A leucine sits at the center of this site on the transcriptional regulator SarZ, partway along a helix. Two arginines and a lysine lie to one side of it. To the other are a glutamate, a cysteine and a short loop carrying an aspartate.

The target: MKTLPASQQDYLALDNQFCFALYSASLAMTKTYKPLLDELGLTYPQYLVMLVLWKQDDILVKEIGEALYLDSGTLTPLLKRLEAVEIISRQRDASDERQVRIRLTETGRRLRRLAAKIPLEILCASGQDASQLAKLRTQLQQLRSALQDAQAD

The starting design, a 68-residue minibinder: SEPAERGDLEFSKAILENMFEIYKDDPGLEELFEELLSIIHYHFRKNGKREETFQKVKQFAEELLARR

In silico complex, binder last:
């Protein structure tokens, strides 16, 4: 039996909501990362912070927030926990004492090697081709930008 | 041959090259490459990609290691 045309479906049904598709895919992704990140002692948001730092060590907290699209209320607790386990250090900026710099410790630097396999493991778990995921990533980036632009002013 | 298979080949090469650039002076680089190749091989087999294509990835890894 064929499904009804989209024009006859309940637009408010959960299965028709793009927002829920995005939300639930994000939850599934985080759960897929969890066993891999447990080997590094990181949560998913902490892993994102580490990705920024492995690319550019010795960076301002505000620059990490800009890279991750996170406000300070979300970012500060993540950084404090990483500092407490000695993966990073936090220091006042030499040129502006109101700003905080984040640096990797030796432990934090060593974690990068352990993380090298994670993108491949995620590709494998997704059941997608790398090009399919790259295309989806681009589409999601475009959506995020459009939503952010609409909220600004 | 397939666009999907070519995409996985290029992604695998990019990871290996990136790790080589970072860790080329690290004595554990070969062990790291063995681990990455094992995961790549599993992915190719799981998704029906040809062994010939995996061998191109493996050859690329060997060429990188030879540059040390």
């Amino acid at each position: 039996m064929k499904t009804l045309p989209a024009s006859q479906q309940d637009y408010l049904a959960l299965d028709n909501q793009f927002c829920f598709a995005l939300y639930s895919a994000s939850l599934a992704m985080t759960k897929t990362y969890k066993p891999l990140l447990d080997e590094l002692g990181l949560t998913y948001p902490q892993y994102l912070v580490m990705l920024v730092l492995w690319k550019q060590d010795d960076i301002l907290v505000k620059e990490i927030g800009e890279a991750l699209y996170l406000d300070s209320g979300t970012l500060t607790p993540l950084l404090k926990r990483l500092e407490a386990v000695e993966i990073i250090s936090r220091q006042r900026d030499a040129s502006d004492e109101r700003q905080v710099r984040i640096r990797l410790t030796e432990t934090g630097r060593r974690l990068r090697r352990l993380a090298a396999k994670i993108p491949l493991e995620i590709l494998c778990a997704s059941g997608q081709d790398a090009s399919q995921l790259a295309k989806l990533r681009t589409q999601l980036q475009q959506l995020r930008s459009a939503l952010q632009d609409a909220q600004a002013d | 041959s397939e666009p999907a298979e070519r995409g996985d080949l290029e992604f695998s090469k990019a990871i290996l090259e990136n790790m080589f650039e970072i860790y080329k002076d690290d004595p554990g680089l070969e062990e790291l490459f063995e681990e990455l190749l094992s995961i790549i091989h599993y992915h190719f087999r799981k998704n029906g990609k040809r062994e010939e294509t995996f061998q191109k990835v493996k050859q690329f890894a060997e060429e990188l290691l030879a540059r040390r």

That leucine is the target's L120, and the binder surrounds it with F11 and I15 from helix 1 and L36, I39 and I40 from helix 2. Throughout, residues numbered above 100 belong to the target and the rest to the binder. Each mutant is compared with the parent sequence, meaning the best design up to that point. All structures and outcomes are computed, with no assay behind any verdict.

Q: What is the predicted verdict on L36R: tighter, looser or the same binding?

A: Looser. The binder's L36 rests against A116, K117 and L120, and with arginine there the model cannot place the binder reliably. A positive charge is probably unwelcome in a greasy patch beside a target lysine. L36 stays.

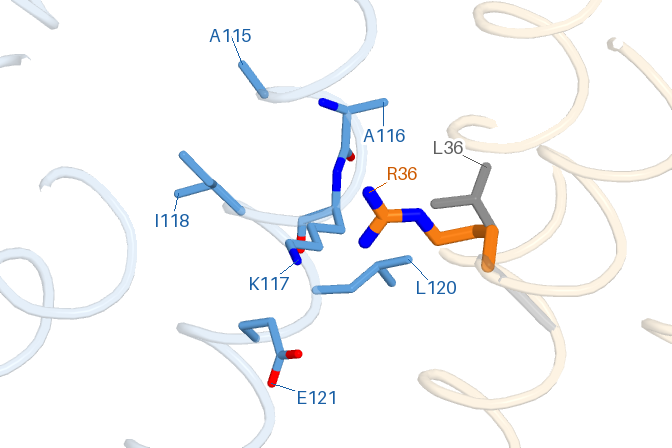
L36R laid onto the parent's pose near target A116, K117 and L120, with the old side chain gray, the new one orange and target residues blue. These views use one predicted model apiece and draw its polar contacts as dashes; only those that persist from model to model count as bonds in the text.

Q: Would L36F tighten or loosen the modelled grip on the target?

A: Loosen it. Phenylalanine keeps the position hydrophobic, yet leucine's contacts again give way to an uncertain binding mode. In this parent sequence, the wider, stiffer ring may be hard to accommodate.

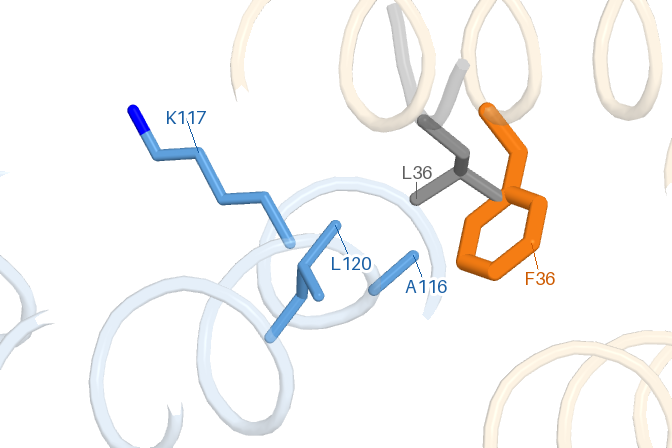
L36F beside target A116, K117 and L120.

Q: Is D8Y predicted to impair binding?

A: Yes, it is. D8, on binder helix 1, lies against D129 and hydrogen bonds to the backbone of A130. Tyrosine removes the close pairing of negative charges, but no dependable complex emerges. Aspartate's compact shape and hydrogen bond may be worth more than the repulsion costs.

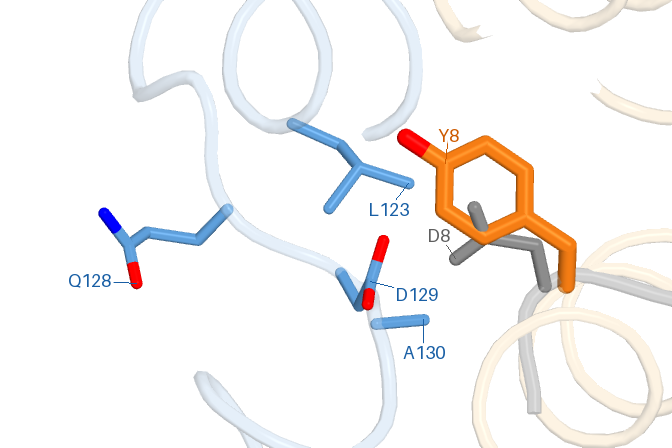
D8Y with target L123, Q128, D129 and A130.

Q: Which direction does the computed affinity move with I39N?

A: Downward. The binder's I39 spans K117, L120 and E121, whereas the asparagine mutant has no trustworthy placement. A polar amide is likely a poor cover for the central leucine and the carbon stems of its charged neighbors.

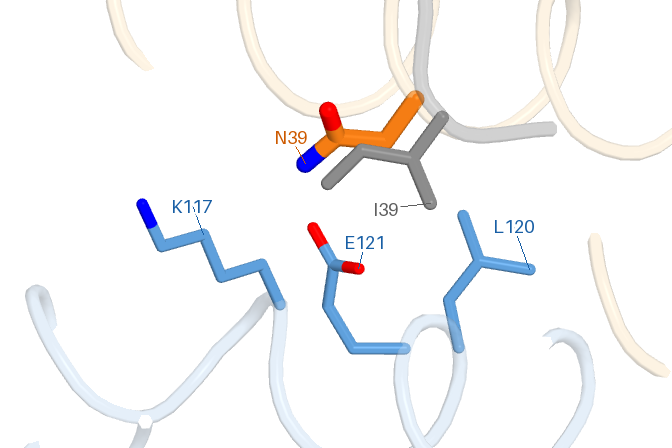
I39N facing target K117, L120 and E121.

Q: Relative to the parent sequence, would A4E+F11I be expected to raise or lower binding?

A: Lower it, most likely. On helix 1, A4 touches D129, while F11 nestles among L120, L123 and A130. The mutant's own contacts are too uncertain to read. Glutamate could repel D129 and isoleucine could underfill the ring's space, but the two effects cannot be separated.

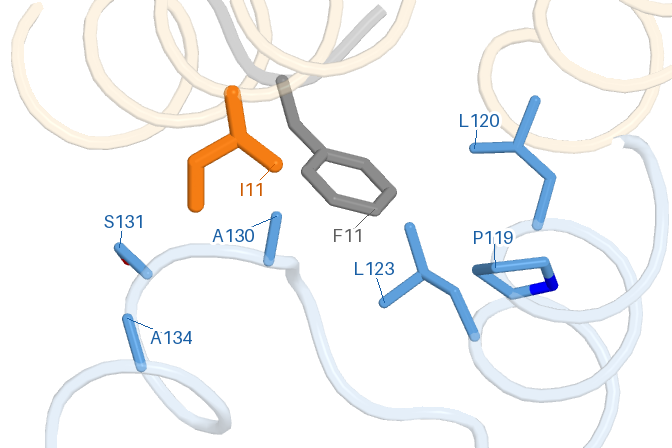
F11I near target L120, L123 and A130.

Q: How does the prediction come out for K49Y: tighter, looser or the same?

A: Tighter. K49, in a binder loop, forms a salt bridge with D129. Tyrosine only grazes that aspartate, and L36 also loses its contact with A116, so the contacts do not explain the gain. K49Y joins the parent sequence.

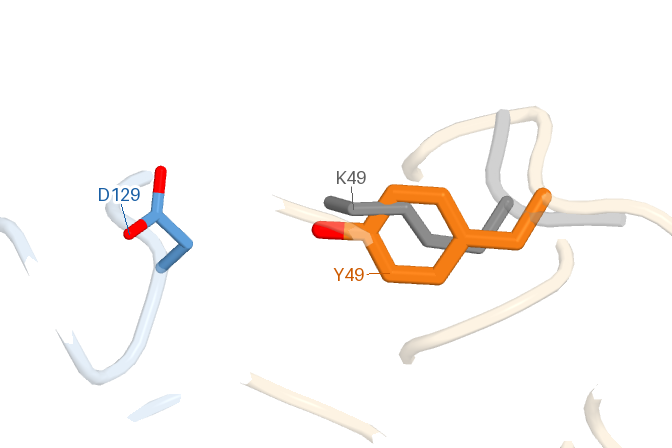
K49Y next to target D129.

Q: Would Y49R be expected to tighten or loosen the grip?

A: Loosen it, by a lot. Arginine could in principle turn tyrosine's glancing contact with D129 into a salt bridge, but the binder no longer settles into a convincing position. With both lysine and arginine ranking below tyrosine, this loop position seems to disfavor a positive charge.

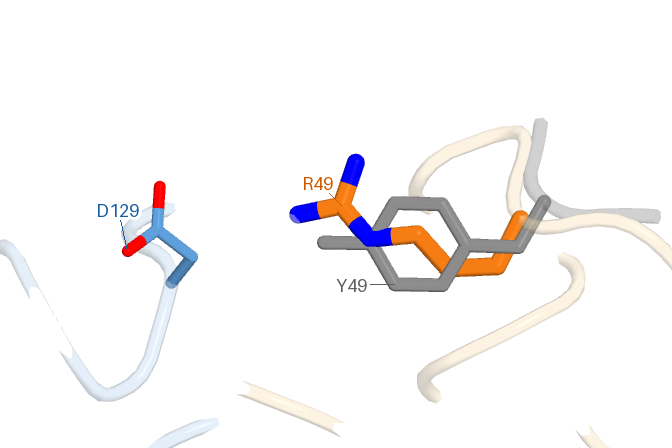
Y49R next to target D129.

Q: Does D8P impair binding in the model?

A: Yes, severely. Where aspartate meets D129 and the A130 backbone, proline leaves no reliable interface to inspect. Its side chain cannot hydrogen bond, and its ring removes a backbone NH, which may well distort helix 1.

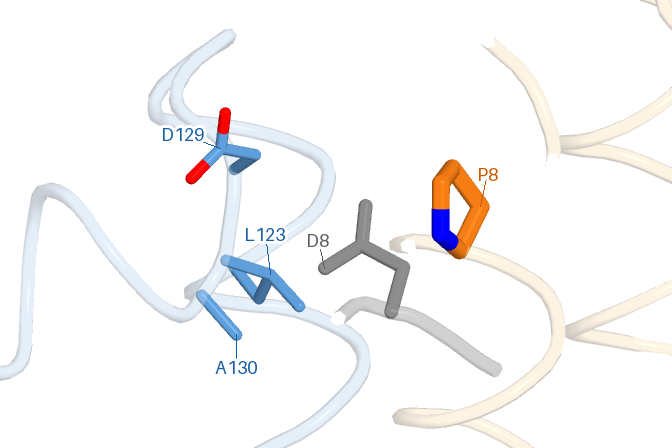
D8P with target L123, D129 and A130.

Q: Which way does the predicted affinity go with L32W?

A: Downward. L32, on helix 2, only brushes R113 and A116. Tryptophan leans fully on R113, and F11 picks up P119, but the binder's D26 loses a salt bridge to R113. The bulky ring may buy its contact at the expense of that charge pair. L32 stays.

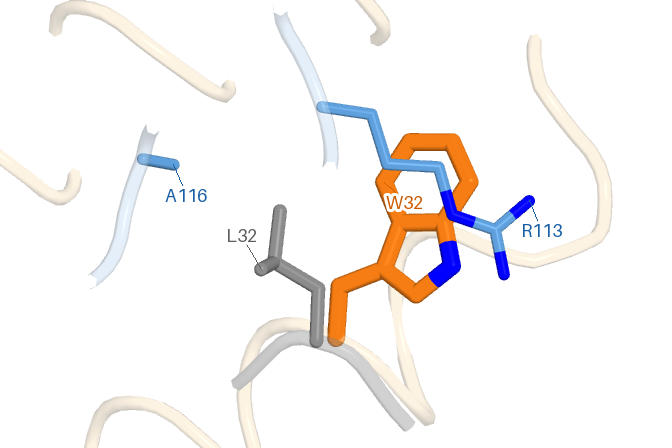
L32W beside target R113 and A116.

Q: Against the parent sequence, should we expect I15Y+V57A to raise or lower binding?

A: Raise it, most likely, and by a wide margin. On helix 1, I15 touches only L120. Tyrosine lies across P119 and L120 and hydrogen bonds to the backbones of A116 and L120. Elsewhere, Y23 gains a hydrogen bond to the R112 backbone and L32 meets A116, while the D26 bridge to R113 and the I39 contact with K117 drop out.

Position 57, on helix 3, makes no lasting target contact as valine or alanine. Tyrosine's mix of a flat ring and a polar tip plausibly suits this stretch of helix, but neither mutation is tested alone, so the credit belongs to the pair. Both carry forward.

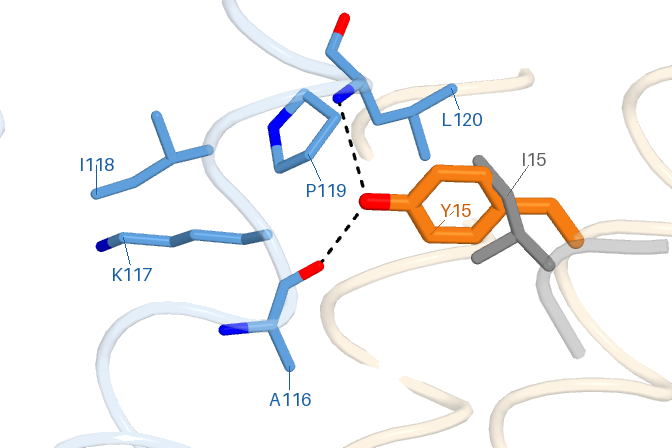
I15Y against target A116, P119 and L120.

Q: What is the computed verdict on E35D: tighter, looser or the same?

A: Much looser. E35, on helix 2, lies along K117 and forms a salt bridge with it. Aspartate has the same charge but keeps no consistent hold on the target. Being one methylene shorter, it probably cannot reach.

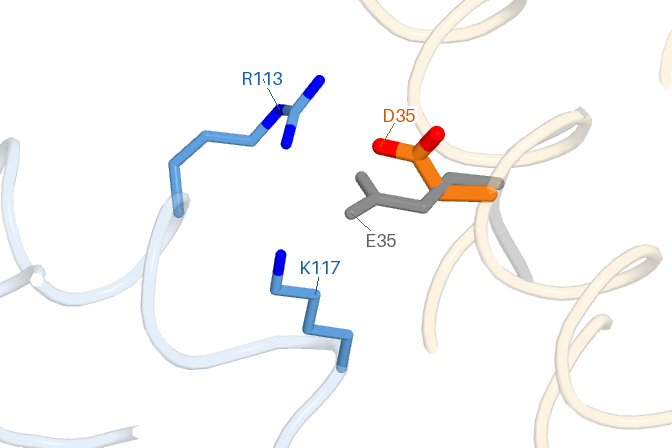
E35D with target R113 and K117.

Q: Would Y42R tighten or loosen the predicted grip?

A: Tighten it. Y42, on helix 2, rests on C124. Arginine preserves that contact and adds a salt bridge to E121, so its long stem and charged tip both appear useful. Meanwhile, D26 regains its bridge to R113, and Y23 lets go of the R112 backbone. Y42R enters the parent sequence.

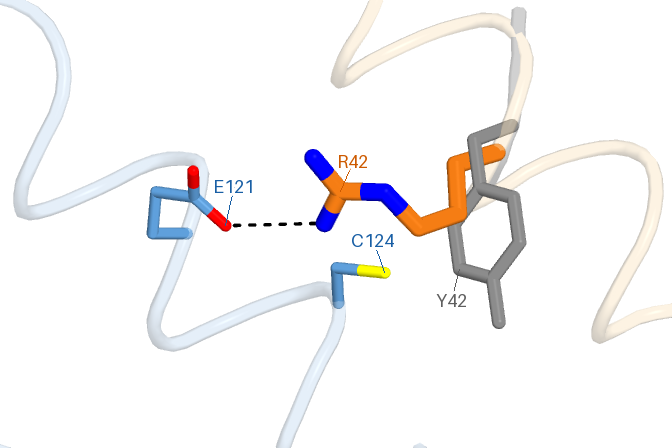
Y42R beside target E121 and C124.

Q: Does L36F impair the modelled binding of the current parent sequence?

A: No, binding is left about intact. Phenylalanine keeps leucine's contacts with K117 and L120 and also reaches A116, while D26 takes over from L32 in pressing against R113. The same mutation hurts the starting design, so perhaps the changes since then help the interface absorb a ring. With no clear gain, L36 stays.

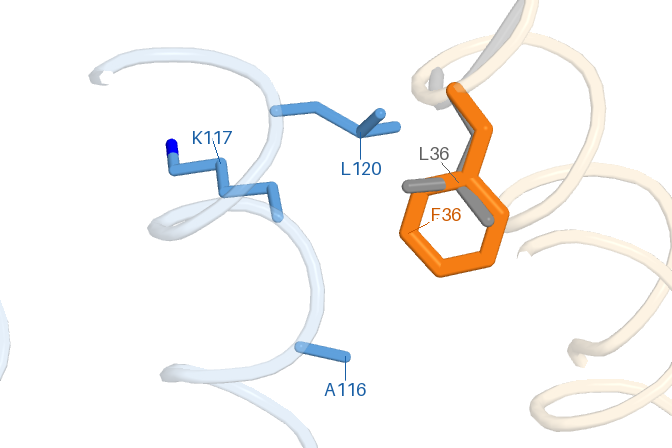
L36F among target A116, K117 and L120.

Q: Where does the computed affinity move with D8S?

A: Downward. Serine loses aspartate's hydrogen bond to the A130 backbone and scarcely reaches D129. H43 gains a hydrogen bond to the Q128 backbone, but A4 comes off D129 and R42 off C124. Tyrosine, proline and serine all fall short here, suggesting that aspartate's particular fit anchors this end of helix 1.

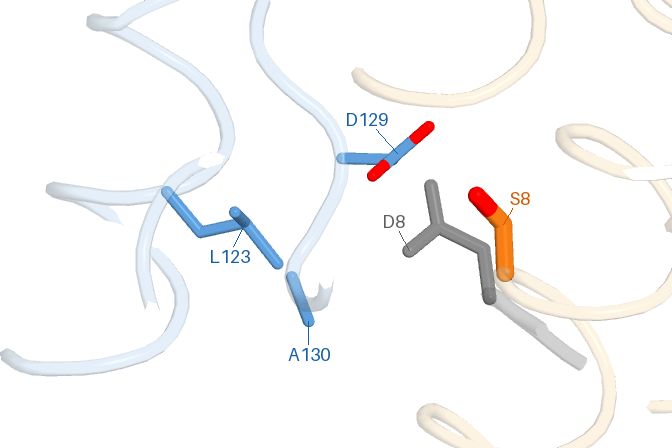
D8S near target L123, D129 and A130.

Q: Relative to the parent sequence, is M19E expected to raise or lower binding?

A: Raise it, most likely. On helix 1, methionine's nonpolar contact with A116 gives way to a glutamate salt bridge with R112. Y23 now also rests against R112 and hydrogen bonds to it. R113 pairs with E35, giving up its bridge to D26 and its hydrogen bond to the G28 backbone. An acid seems a good match for this basic end of the site, and M19E is kept.

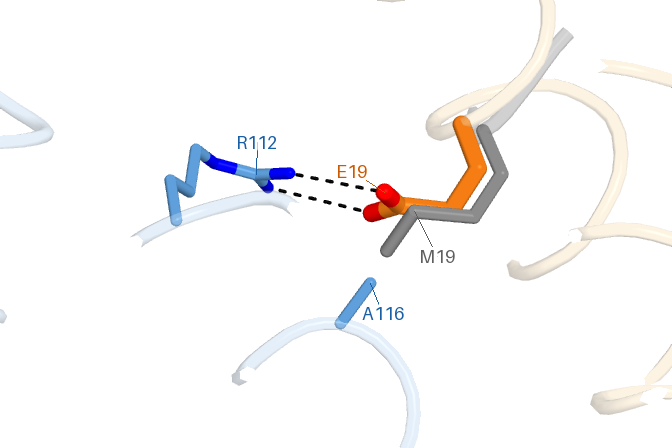
M19E with target R112 and A116.

Q: What does the model make of I39V+N47M: tighter, looser or the same binding?

A: About the same. On helix 2, the smaller valine holds L120 and E121 but loses K117. Methionine settles against G127, Q128 and D129, a loop that asparagine only skims, and K46 gains contact with C124. A loss and a gain may cancel, or neither may matter much. The pair is not kept.

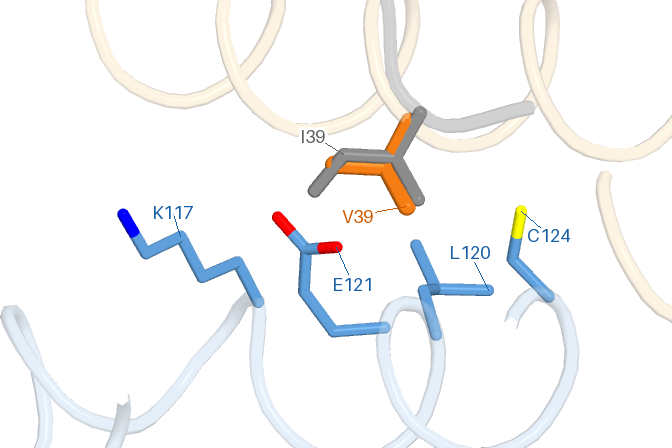
I39V facing target K117, L120, E121 and C124.

Q: Would L32M+I40L tighten or loosen the computed grip?

A: Neither, likely. Both helix 2 positions stay hydrophobic and keep their partners, R113 for position 32 and L120 for position 40. F11 gains contact with L120, and R113 switches its salt bridge from E35 to D26. Side chains of similar size appear to do similar work, and the parent sequence stands.

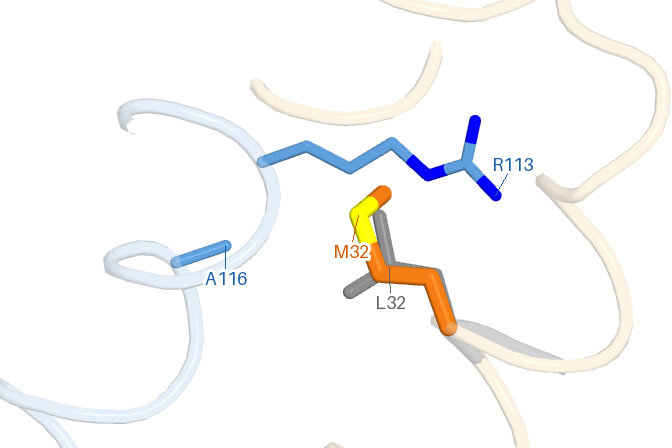
L32M beside target R113 and A116.

Q: Is N47G expected to impair binding?

A: No, it leaves binding roughly as it is. N47, at the end of helix 2, is only faintly in touch with G127 and Q128, and glycine makes no persistent contact. There is probably little to lose, though nothing is gained either, so N47 remains.

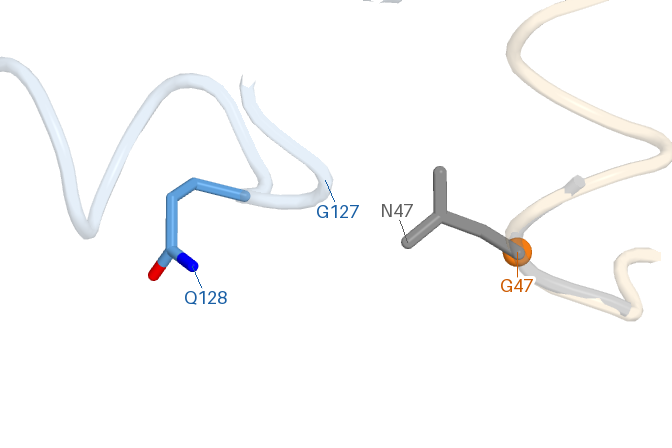
N47G near target G127 and Q128.

Q: Which direction does the predicted affinity take with K46R+N47V?

A: It stays about where it is. The binder's K46 hydrogen bonds to the backbones of C124 and A125, at the end of the target helix. Arginine does likewise while also lying against C124 and G127, and valine meets G127 more fully than asparagine does. Extra contact at this rim seems to add little, and neither mutation is adopted.

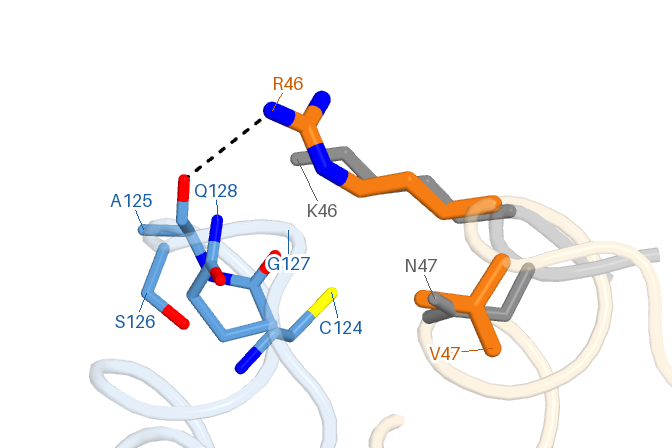
K46R+N47V with target C124, A125, G127 and Q128.

The best design overall carries I15Y+M19E+Y42R+K49Y+V57A. Its predicted binding is far better than the starting design's, and its interface is modelled with confidence.

Its sequence: SEPAERGDLEFSKAYLENEFEIYKDDPGLEELFEELLSIIHRHFRKNGYREETFQKAKQFAEELLARR

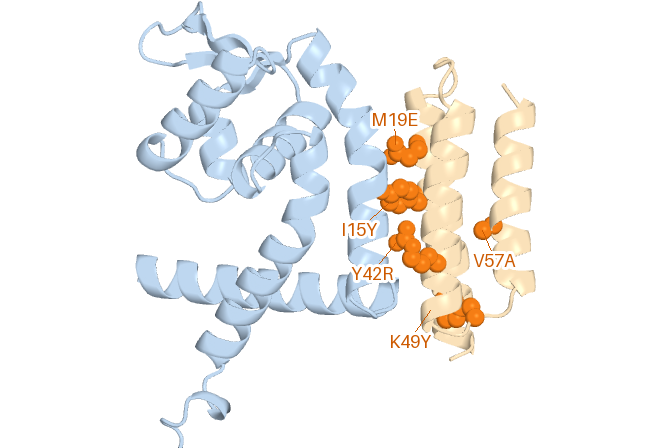
The whole final complex, with the target pale blue, the binder pale orange and the side chains that differ from the start as orange spheres.

For this site on SarZ, the predictions favor a hydrophobic center with well-placed charges around it. Binder positions 36, 39 and 40 cover L120 with aliphatic side chains, while F11 and H43 set their rings against L123. Tyrosine at 15, favored together with alanine at 57, covers P119 and L120 and hydrogen bonds to the target backbone.

Around that center, the models prefer glutamate at 19 for R112, glutamate at 35 for R113 and K117, and arginine at 42 for E121. Y23 adds hydrogen bonds at the basic end, while D8 and K46 hold the target backbone at the other. Position 49 does best with tyrosine, for reasons the contacts leave open, and position 47 appears permissive.

The predictions argue against arginine or asparagine in the hydrophobic core, a shorter acid at 35, tryptophan at 32, a positive charge at 49, the A4E+F11I pair and every replacement tried for D8, especially proline. Phenylalanine at 36 is neutral at best, so leucine is the safer choice beside the target's central L120.